Designing a nanobody against a DUF4177 domain-containing protein

How does one binder cover greasy side chains while satisfying the charged and polar groups beside them? This site on a DUF4177 domain-containing protein mixes proline, methionine and tryptophan with asparagine, aspartate and arginine. Burying the first group is generally favorable, but the second needs new partners to replace any water it loses.

Target sequence: MTTWEYATVPLMVHATKQILDNWGSDGWELVAVLPGAPTGTPTSTPEGNMVPPPPGNPVAYFKRPRGD

Starting nanobody (VHH): QVQLVESGGGLVQPGGSLRLSCAASGFSLSSPRIHYLGWFRQAPGQGLEAVAAIIGSRGSPYYADSVKGRFTISRDNSKNTLYLQMNSLRAEDTAVYYCAAFASGSRSSSGSEDYWGQGTLVTVSS

Structure prediction before any mutation:
Amino acid sequence: MTTWEYATVPLMVHATKQILDNWGSDGWELVAVLPGAPTGTPTSTPEGNMVPPPPGNPVAYFKRPRGD
Amino acid sequence: QVQLVESGGGLVQPGGSLRLSCAASGFSLSSPRIHYLGWFRQAPGQGLEAVAAIIGSRGSPYYADSVKGRFTISRDNSKNTLYLQMNSLRAEDTAVYYCAAFASGSRSSSGSEDYWGQGTLVTVSS
Repeated sequence: MTTWEYATVPLMVHATKQILDNWGSDGWELVAVLPGAPTGTPTSTPEGNMVPPPPGNPVAYFKRPRGD
Repeated sequence: QVQLVESGGGLVQPGGSLRLSCAASGFSLSSPRIHYLGWFRQAPGQGLEAVAAIIGSRGSPYYADSVKGRFTISRDNSKNTLYLQMNSLRAEDTAVYYCAAFASGSRSSSGSEDYWGQGTLVTVSS
């Protein structure tokens, strides 16, 4: 049974093809590109690390089969 | 453990320059697992903006239109450090600047990021 792992990556206008090709070279398949979320307040982890809001840049969603 | 630590932020006048550093520990910035090294910024009341990136282990640098020609991203593998040289700074460059690394095989948290620094504040004001 195939199980999937996922990655999400911000895109940049002038780097989109390079980002897609680089992730593709490591077996990742593009699933979707969604617009970046508009502004929001950063959140914190329990350890105090800042978690920024989703970027305004578009976000690529990738999947690939889990290796076992 | 993986850690990214930014430094070099501060107050600067318009037209001035700053160099930000992002020291990595627990992994090599030249690792083939690293697909994307980037600088991001968030101005007050704004969303996060990707500013500059190095894509792939031998990749060329890429820039947002808002900073192209003024900012330079670079990597020093011997010091395991990513840099952002910021020249001709403008008031609209005021933001908290973050470095980030995106790698294969990492578990993603909400928002697609593998590792992020804590941020360094850059204030450009006359």

Every structure and binding outcome here is a computational estimate, and none has been measured. Each design mutates the template, meaning the best nanobody so far. Residues are numbered sequentially along each chain, not by an antibody scheme.

Design 1. Q: What does His35Tyr+Tyr62Asn do?

A: It underperforms badly in silico. In the template, His35 of CDR1 hydrogen-bonds to target Asn22 and Asp26, while Tyr62 of CDR2 rests against target His14, Ala15 and Gln18. The variant cannot be placed reliably, so neither mutation can be singled out.

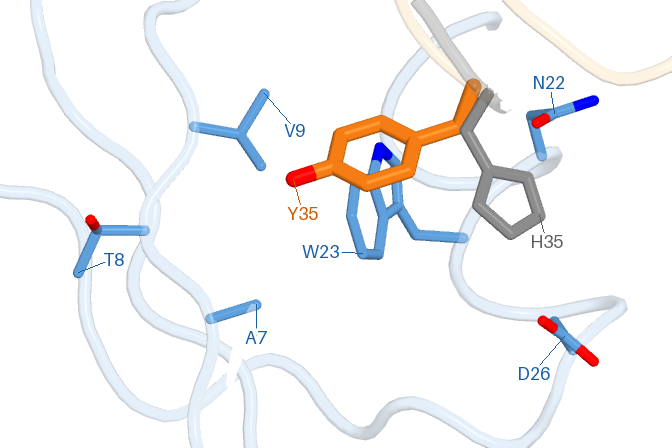
His35Tyr overlaid on the template's pose near target Asn22, Trp23 and Asp26, with the old side chain gray, the new one orange and target residues blue. Each close-up shows one of several predicted models, with close polar atoms joined by dashes; the discussion ignores those that don't recur across predictions.

Design 2. Q: How does Tyr36Leu fare?

A: It underperforms in silico. The binder's Tyr36 covers target Val9, Pro10 and Ile19 and hydrogen-bonds to the Pro10 backbone. Leucine keeps the nonpolar contacts and adds target Met12, but cannot make that bond, which may contribute to the loss.

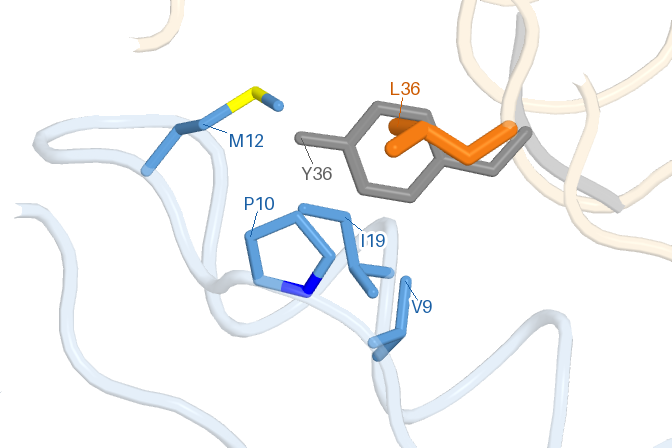
Tyr36Leu beside target Val9, Pro10, Met12 and Ile19.

Design 3. Q: What about Tyr36Ile+Phe102Tyr?

A: The pair underperforms the template in silico. Ile36 touches target Met12 and Ile19 but gives up Val9 and Pro10, including the backbone bond. In CDR3, Tyr102 sits on target Pro10 as phenylalanine does.

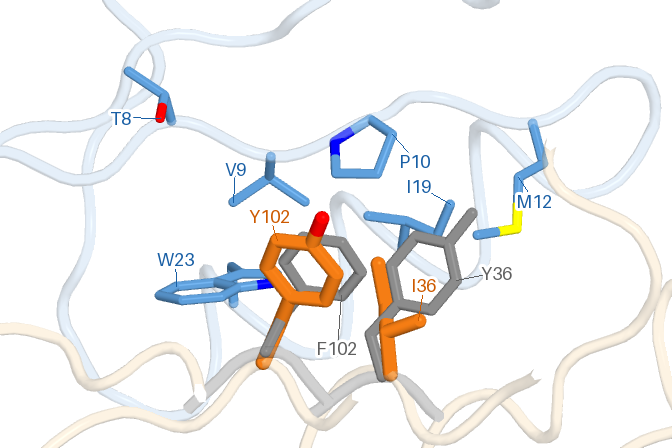
Tyr36Ile+Phe102Tyr with target Val9, Pro10, Met12 and Ile19.

Design 4. Q: What follows from Ile55Asn+Glu113Asp?

A: In silico, it underperforms by a wide margin, with no dependable pose. Ile55 in CDR2 lies against the target helix at Gln18, Ile19 and Asn22, whereas the binder's Glu113 has no stable contact. Making position 55 polar is the likelier cause, though it is not isolated.

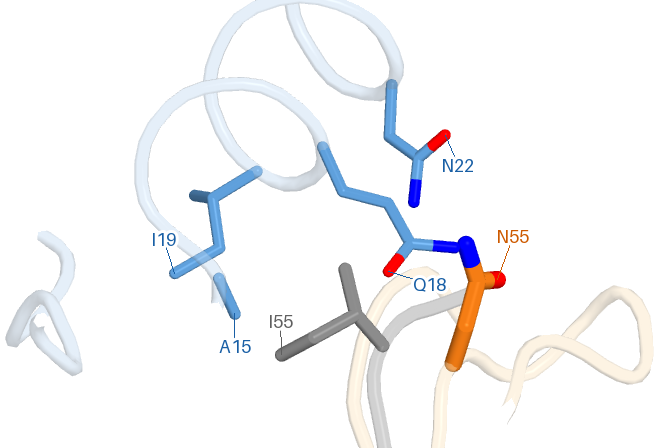
Ile55Asn near target Gln18, Ile19 and Asn22.

Design 5. Q: What does Phe102Tyr do alone?

A: It matches the template in silico and is not kept. Either ring contacts target Pro10. The binder's Ser112 gains target Trp28, while its Tyr36 loses the backbone bond, so that bond alone seems not to be decisive. The tie points to Ile36 as the probable liability in design 3.

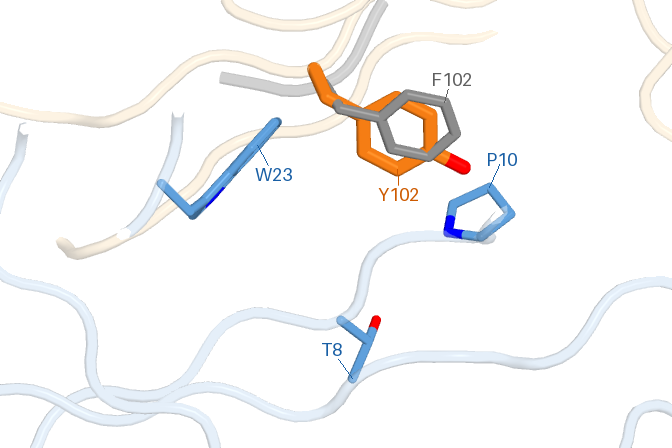
Phe102Tyr beside target Thr8, Pro10 and Trp23.

Design 6. Q: How does Gly105Ala compare?

A: The two are about level in silico, and glycine stays. This CDR3 position goes from grazing target Arg64 to hydrogen-bonding it through the binder's backbone, without an evident benefit.

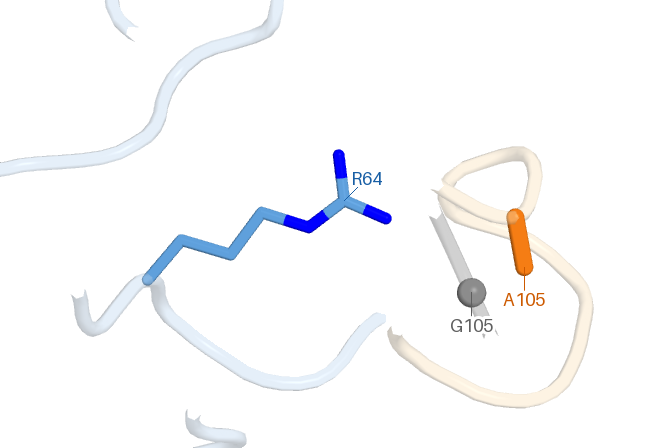
Gly105Ala next to target Arg64.

Design 7. Q: What happens with His35Val+Ile55Trp+Tyr62Ser?

A: It underperforms severely in silico, and its placement is uncertain. Valine cannot reproduce histidine's bonds to target Asn22 and Asp26, tryptophan adds bulk against the target helix, and serine removes the ring beside target His14. Any of these could contribute.

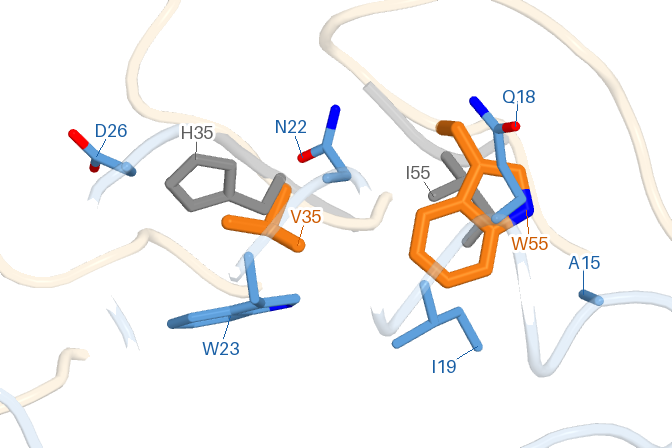
Ile55Trp and His35Val overlaid on the template's pose near target Gln18, Ile19, Asn22 and Asp26.

Design 8. Q: And Ser108Asn?

A: It ties in silico and is set aside. Neither small polar side chain holds a contact with the target from this CDR3 position, which fits the outcome.

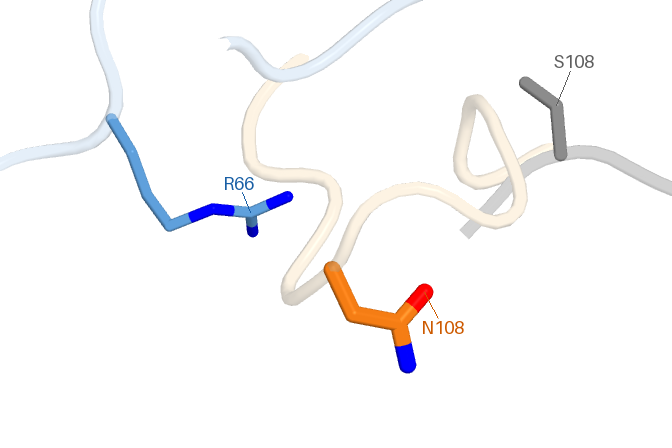
Ser108Asn near target Arg66, with the old binder overlaid on the new pose.

Design 9. Q: What does His35Lys+Ser110Gly+Gly111Pro do?

A: It outperforms in silico and becomes the template. Lys35 stays against target Trp23 and trades histidine's hydrogen bonds for a salt bridge to target Asp26, a natural partner for its positive charge. In CDR3, the Gly110 backbone gains a bond to target Arg64, while Pro111 only brushes target Glu5 and Arg64. The binder's Tyr36, Phe102 and Ser104 also close on target Trp23. Credit belongs to the set.

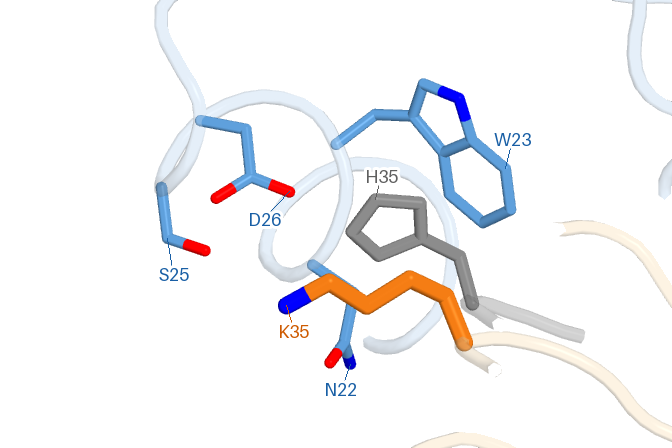
His35Lys with target Asn22, Trp23 and Asp26.

Design 10. Q: How does Tyr36Asn+Ser104Arg+Pro111Gln fare?

A: It underperforms heavily in silico, leaving no trustworthy pose. Asparagine removes a ring from the target's nonpolar patch, and bulky arginine replaces a serine bonded to target Asp26 and Trp28. Either seems a likelier cause than changing the lightly engaged Pro111.

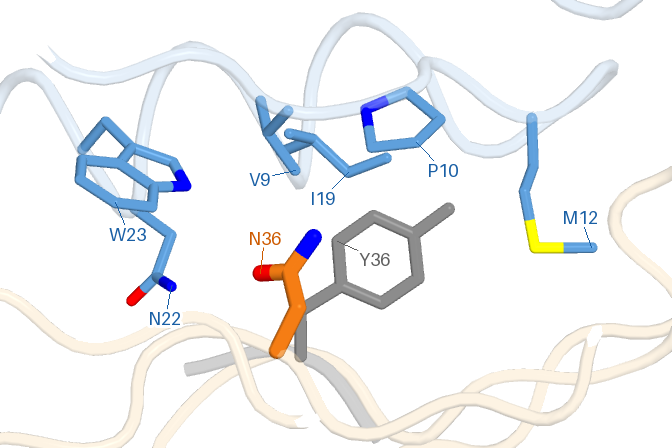
Tyr36Asn near target Val9, Pro10, Ile19 and Trp23.

Design 11. Q: What about Ser112Glu?

A: In silico it is a draw, so serine stays. Ser112 rests on target Trp28, while glutamate only skims target Glu5. The binder's Gly110 loses its bond to target Arg64, perhaps offset by new contacts with target His14 and Asp26.

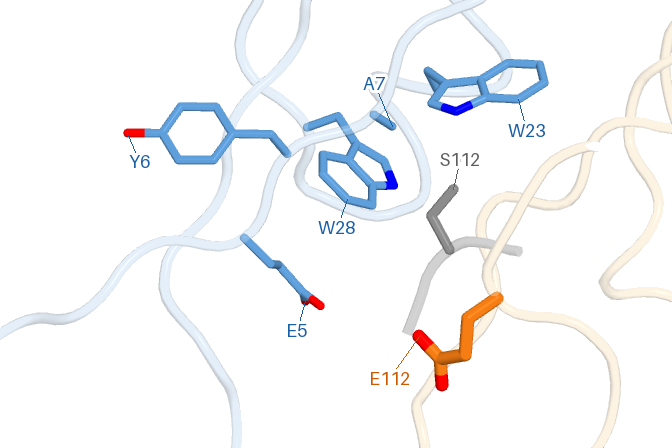
Ser112Glu near target Glu5, Ala7 and Trp28.

Design 12. Q: What happens with Pro111Gly, a return to the starting residue?

A: It outperforms the template in silico and is carried forward. Gly111 makes only glancing contact with target Glu5, Trp28 and Arg64, but the binder's Ser106 backbone gains a bond to that arginine. A more flexible loop may settle better here. Proline was evidently unnecessary for the gain in design 9.

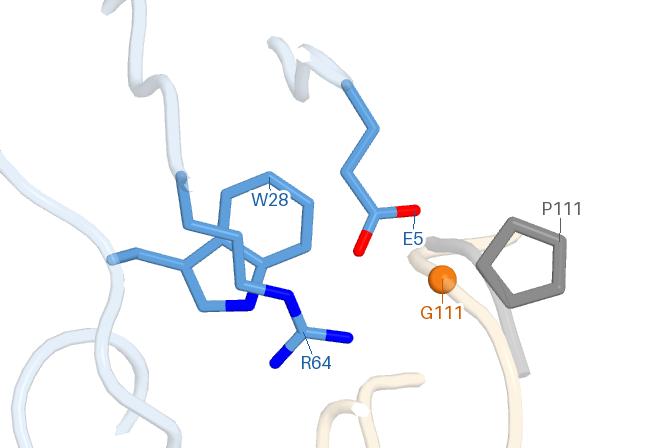
Pro111Gly with target Glu5, Trp28 and Arg64.

Design 13. Q: How does Ile55Phe+Gly56His compare?

A: This CDR2 pair underperforms in silico. Phe55 keeps target Gln18 and Ile19 and adds Ala15, while His56 loses glycine's faint contact with target Asn22. The binder's Tyr36 no longer rests on target Pro10, suggesting that the added bulk shifts the fit.

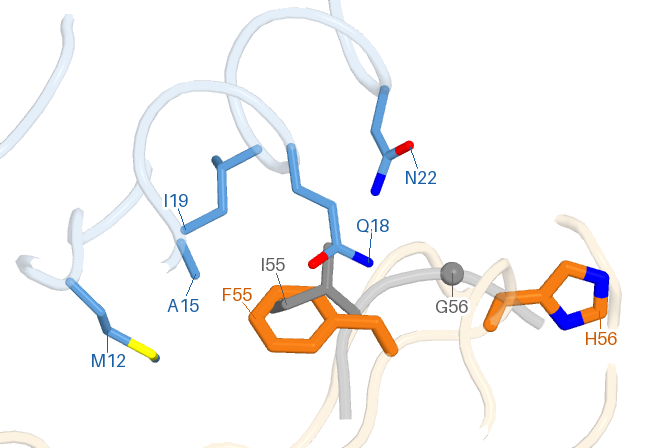
Ile55Phe+Gly56His beside target Ala15, Gln18, Ile19 and Asn22.

Design 14. Q: What follows from Lys35His+Ala53Gly+Ile55Asp?

A: It underperforms drastically in silico and cannot be positioned with confidence. The mutations remove the lysine paired with target Asp26, delete a methyl near target Met12, and put a charge beside target Ile19. Burying aspartate is plausibly costly, but the effects cannot be separated.

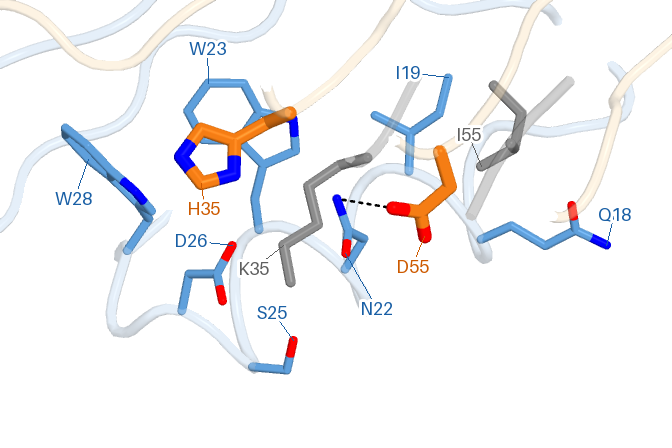
Lys35His and Ile55Asp near target Ile19, Asn22, Trp23 and Asp26.

Design 15. Q: What does Gly56Leu+Ser112Asp do?

A: In silico, it underperforms. Leu56 leans on target Asn22 and bonds to it through the binder's backbone, but Asp112 loses target Trp28, keeping only Ala7. CDR2 also sheds contacts with target Gln18 and Ala15. These losses may outweigh the gains.

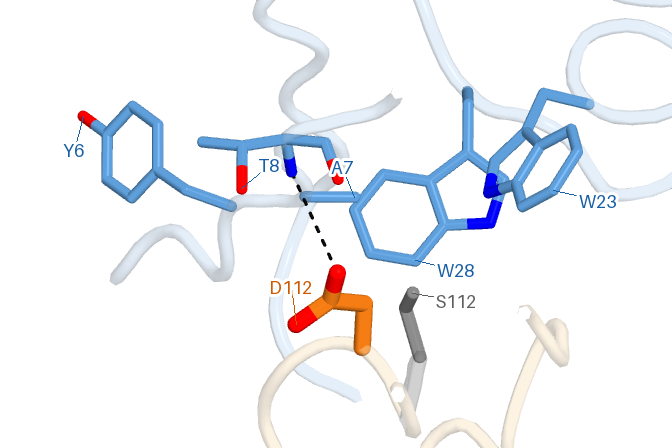
Ser112Asp with target Ala7, Trp23 and Trp28.

Design 16. Q: And Ser106Gly+Arg107Leu?

A: The combination underperforms in silico. Both CDR3 positions let go of target Arg64, which Ser106 held by a backbone bond and Arg107 by packing. The binder's Lys35 also loses its salt bridge, so the disturbance may extend beyond the loop.

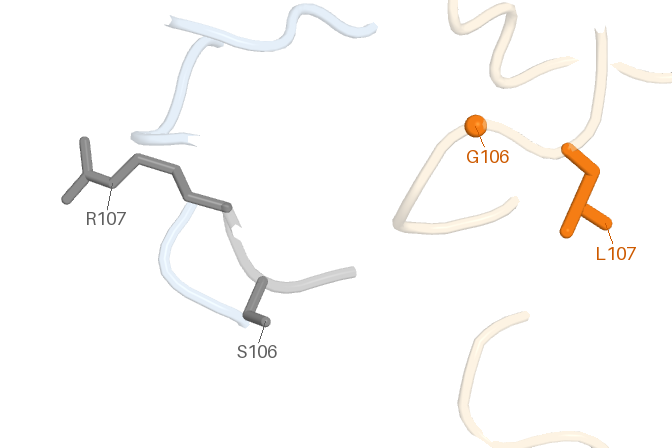
Ser106Gly+Arg107Leu, with the old binder overlaid on the new pose.

Design 17. Q: How does Ala53Gly+Ser104Tyr fare?

A: It underperforms sharply in silico, without a reliable pose. The binder's Ser104 fits against target Trp23 while bonding to Asp26 and Trp28, a space that may be too tight for tyrosine. Losing Ala53's methyl near target Met12 could also matter.

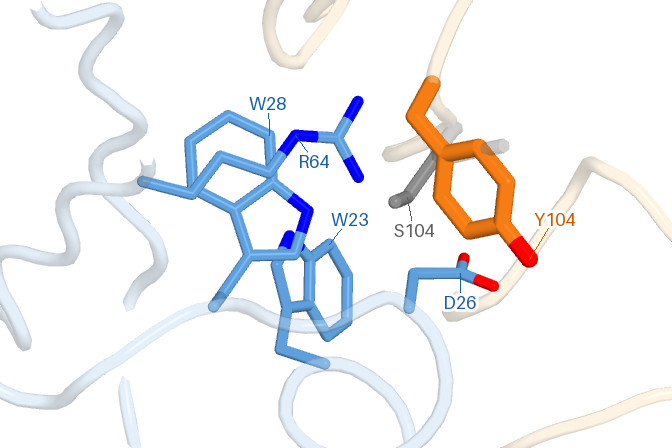
Ser104Tyr overlaid on the template's pose among target Trp23, Asp26, Trp28 and Arg64.

Design 18. Q: What about Gly105Tyr+Ser112Arg?

A: It underperforms the template in silico. Tyr105 retains the backbone bond to target Arg64, but its neighbor Ser106 loses its own. Arg112 abandons serine's contacts with target Ala7 and Trp28, perhaps because it is too long to fit there.

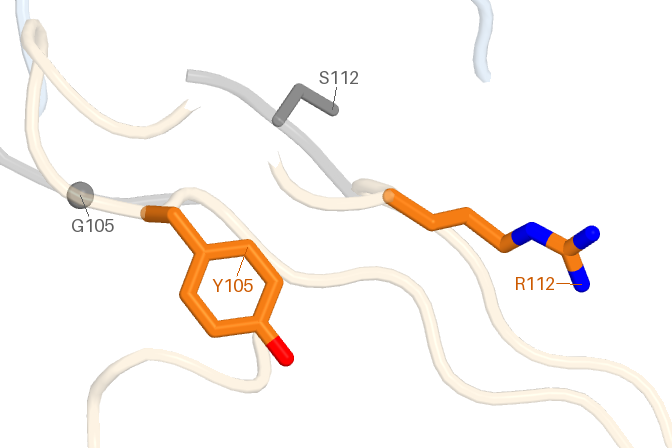
Gly105Tyr+Ser112Arg, with the old binder overlaid on the new pose.

Design 19. Q: What happens with Tyr36Ile+Ser108Tyr?

A: It outperforms in silico and becomes the template. Ile36 gives up target Val9 and the backbone bond, but keeps Pro10, Ile19 and Trp23 and adds Met12, which the binder's Phe40 and Ala53 also engage. Tyr108 reaches target Gly67, where serine had no stable contact. The gain comes despite losing the Lys35 salt bridge. Ile36 was part of a loss in design 3, so Tyr108 or the changed template may make the difference.

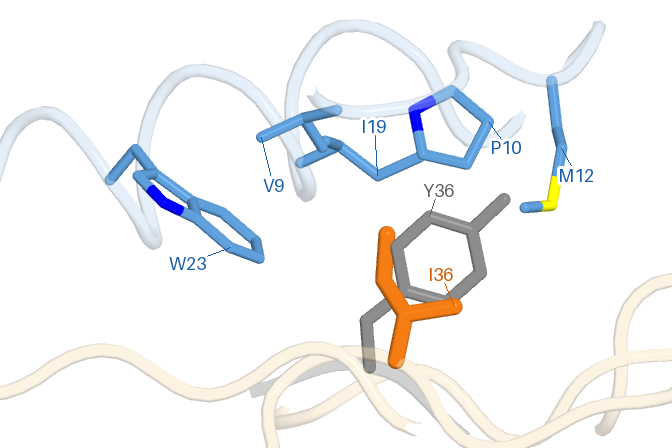
Tyr36Ile among target Pro10, Met12, Ile19 and Trp23.

Design 19 is the best overall, carrying His35Lys+Tyr36Ile+Ser108Tyr+Ser110Gly. It far outperforms the starting nanobody in silico, with moderate confidence in its predicted interface.

Final sequence: QVQLVESGGGLVQPGGSLRLSCAASGFSLSSPRIKILGWFRQAPGQGLEAVAAIIGSRGSPYYADSVKGRFTISRDNSKNTLYLQMNSLRAEDTAVYYCAAFASGSRYSGGSEDYWGQGTLVTVSS

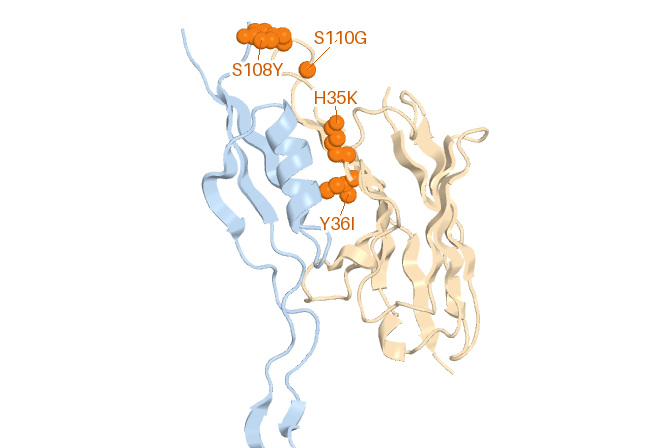
The final complex, with the target pale blue, the binder pale orange and side chains that differ from the start as orange spheres.

What does this target want from a binder? The predictions favor nonpolar cover for target Pro10, Met12, Ile19 and Trp23, supplied by the binder's Ile36, Phe40, Ala53, Ile55 and an aromatic ring at 102. Position 36 depends on context, since isoleucine comes out ahead only alongside the other final mutations. Lysine at binder position 35 lies against target Asn22 and Trp23, and its salt bridge appears dispensable.

In CDR3, the predictions favor small hydrogen-bonding residues at 104 and 112 beside target Trp23 and Trp28, although glutamate is tolerated at 112. They also favor glycines at 110 and 111, backbone bonds to target Arg64, and the binder's Arg107 and Tyr108 reaching toward target Gly67.

The changes to avoid, all inferred from combined mutations, are polar or aromatic replacements for binder Ile55, bulky residues at 104, and substitutions that pull CDR3 away from target Arg64.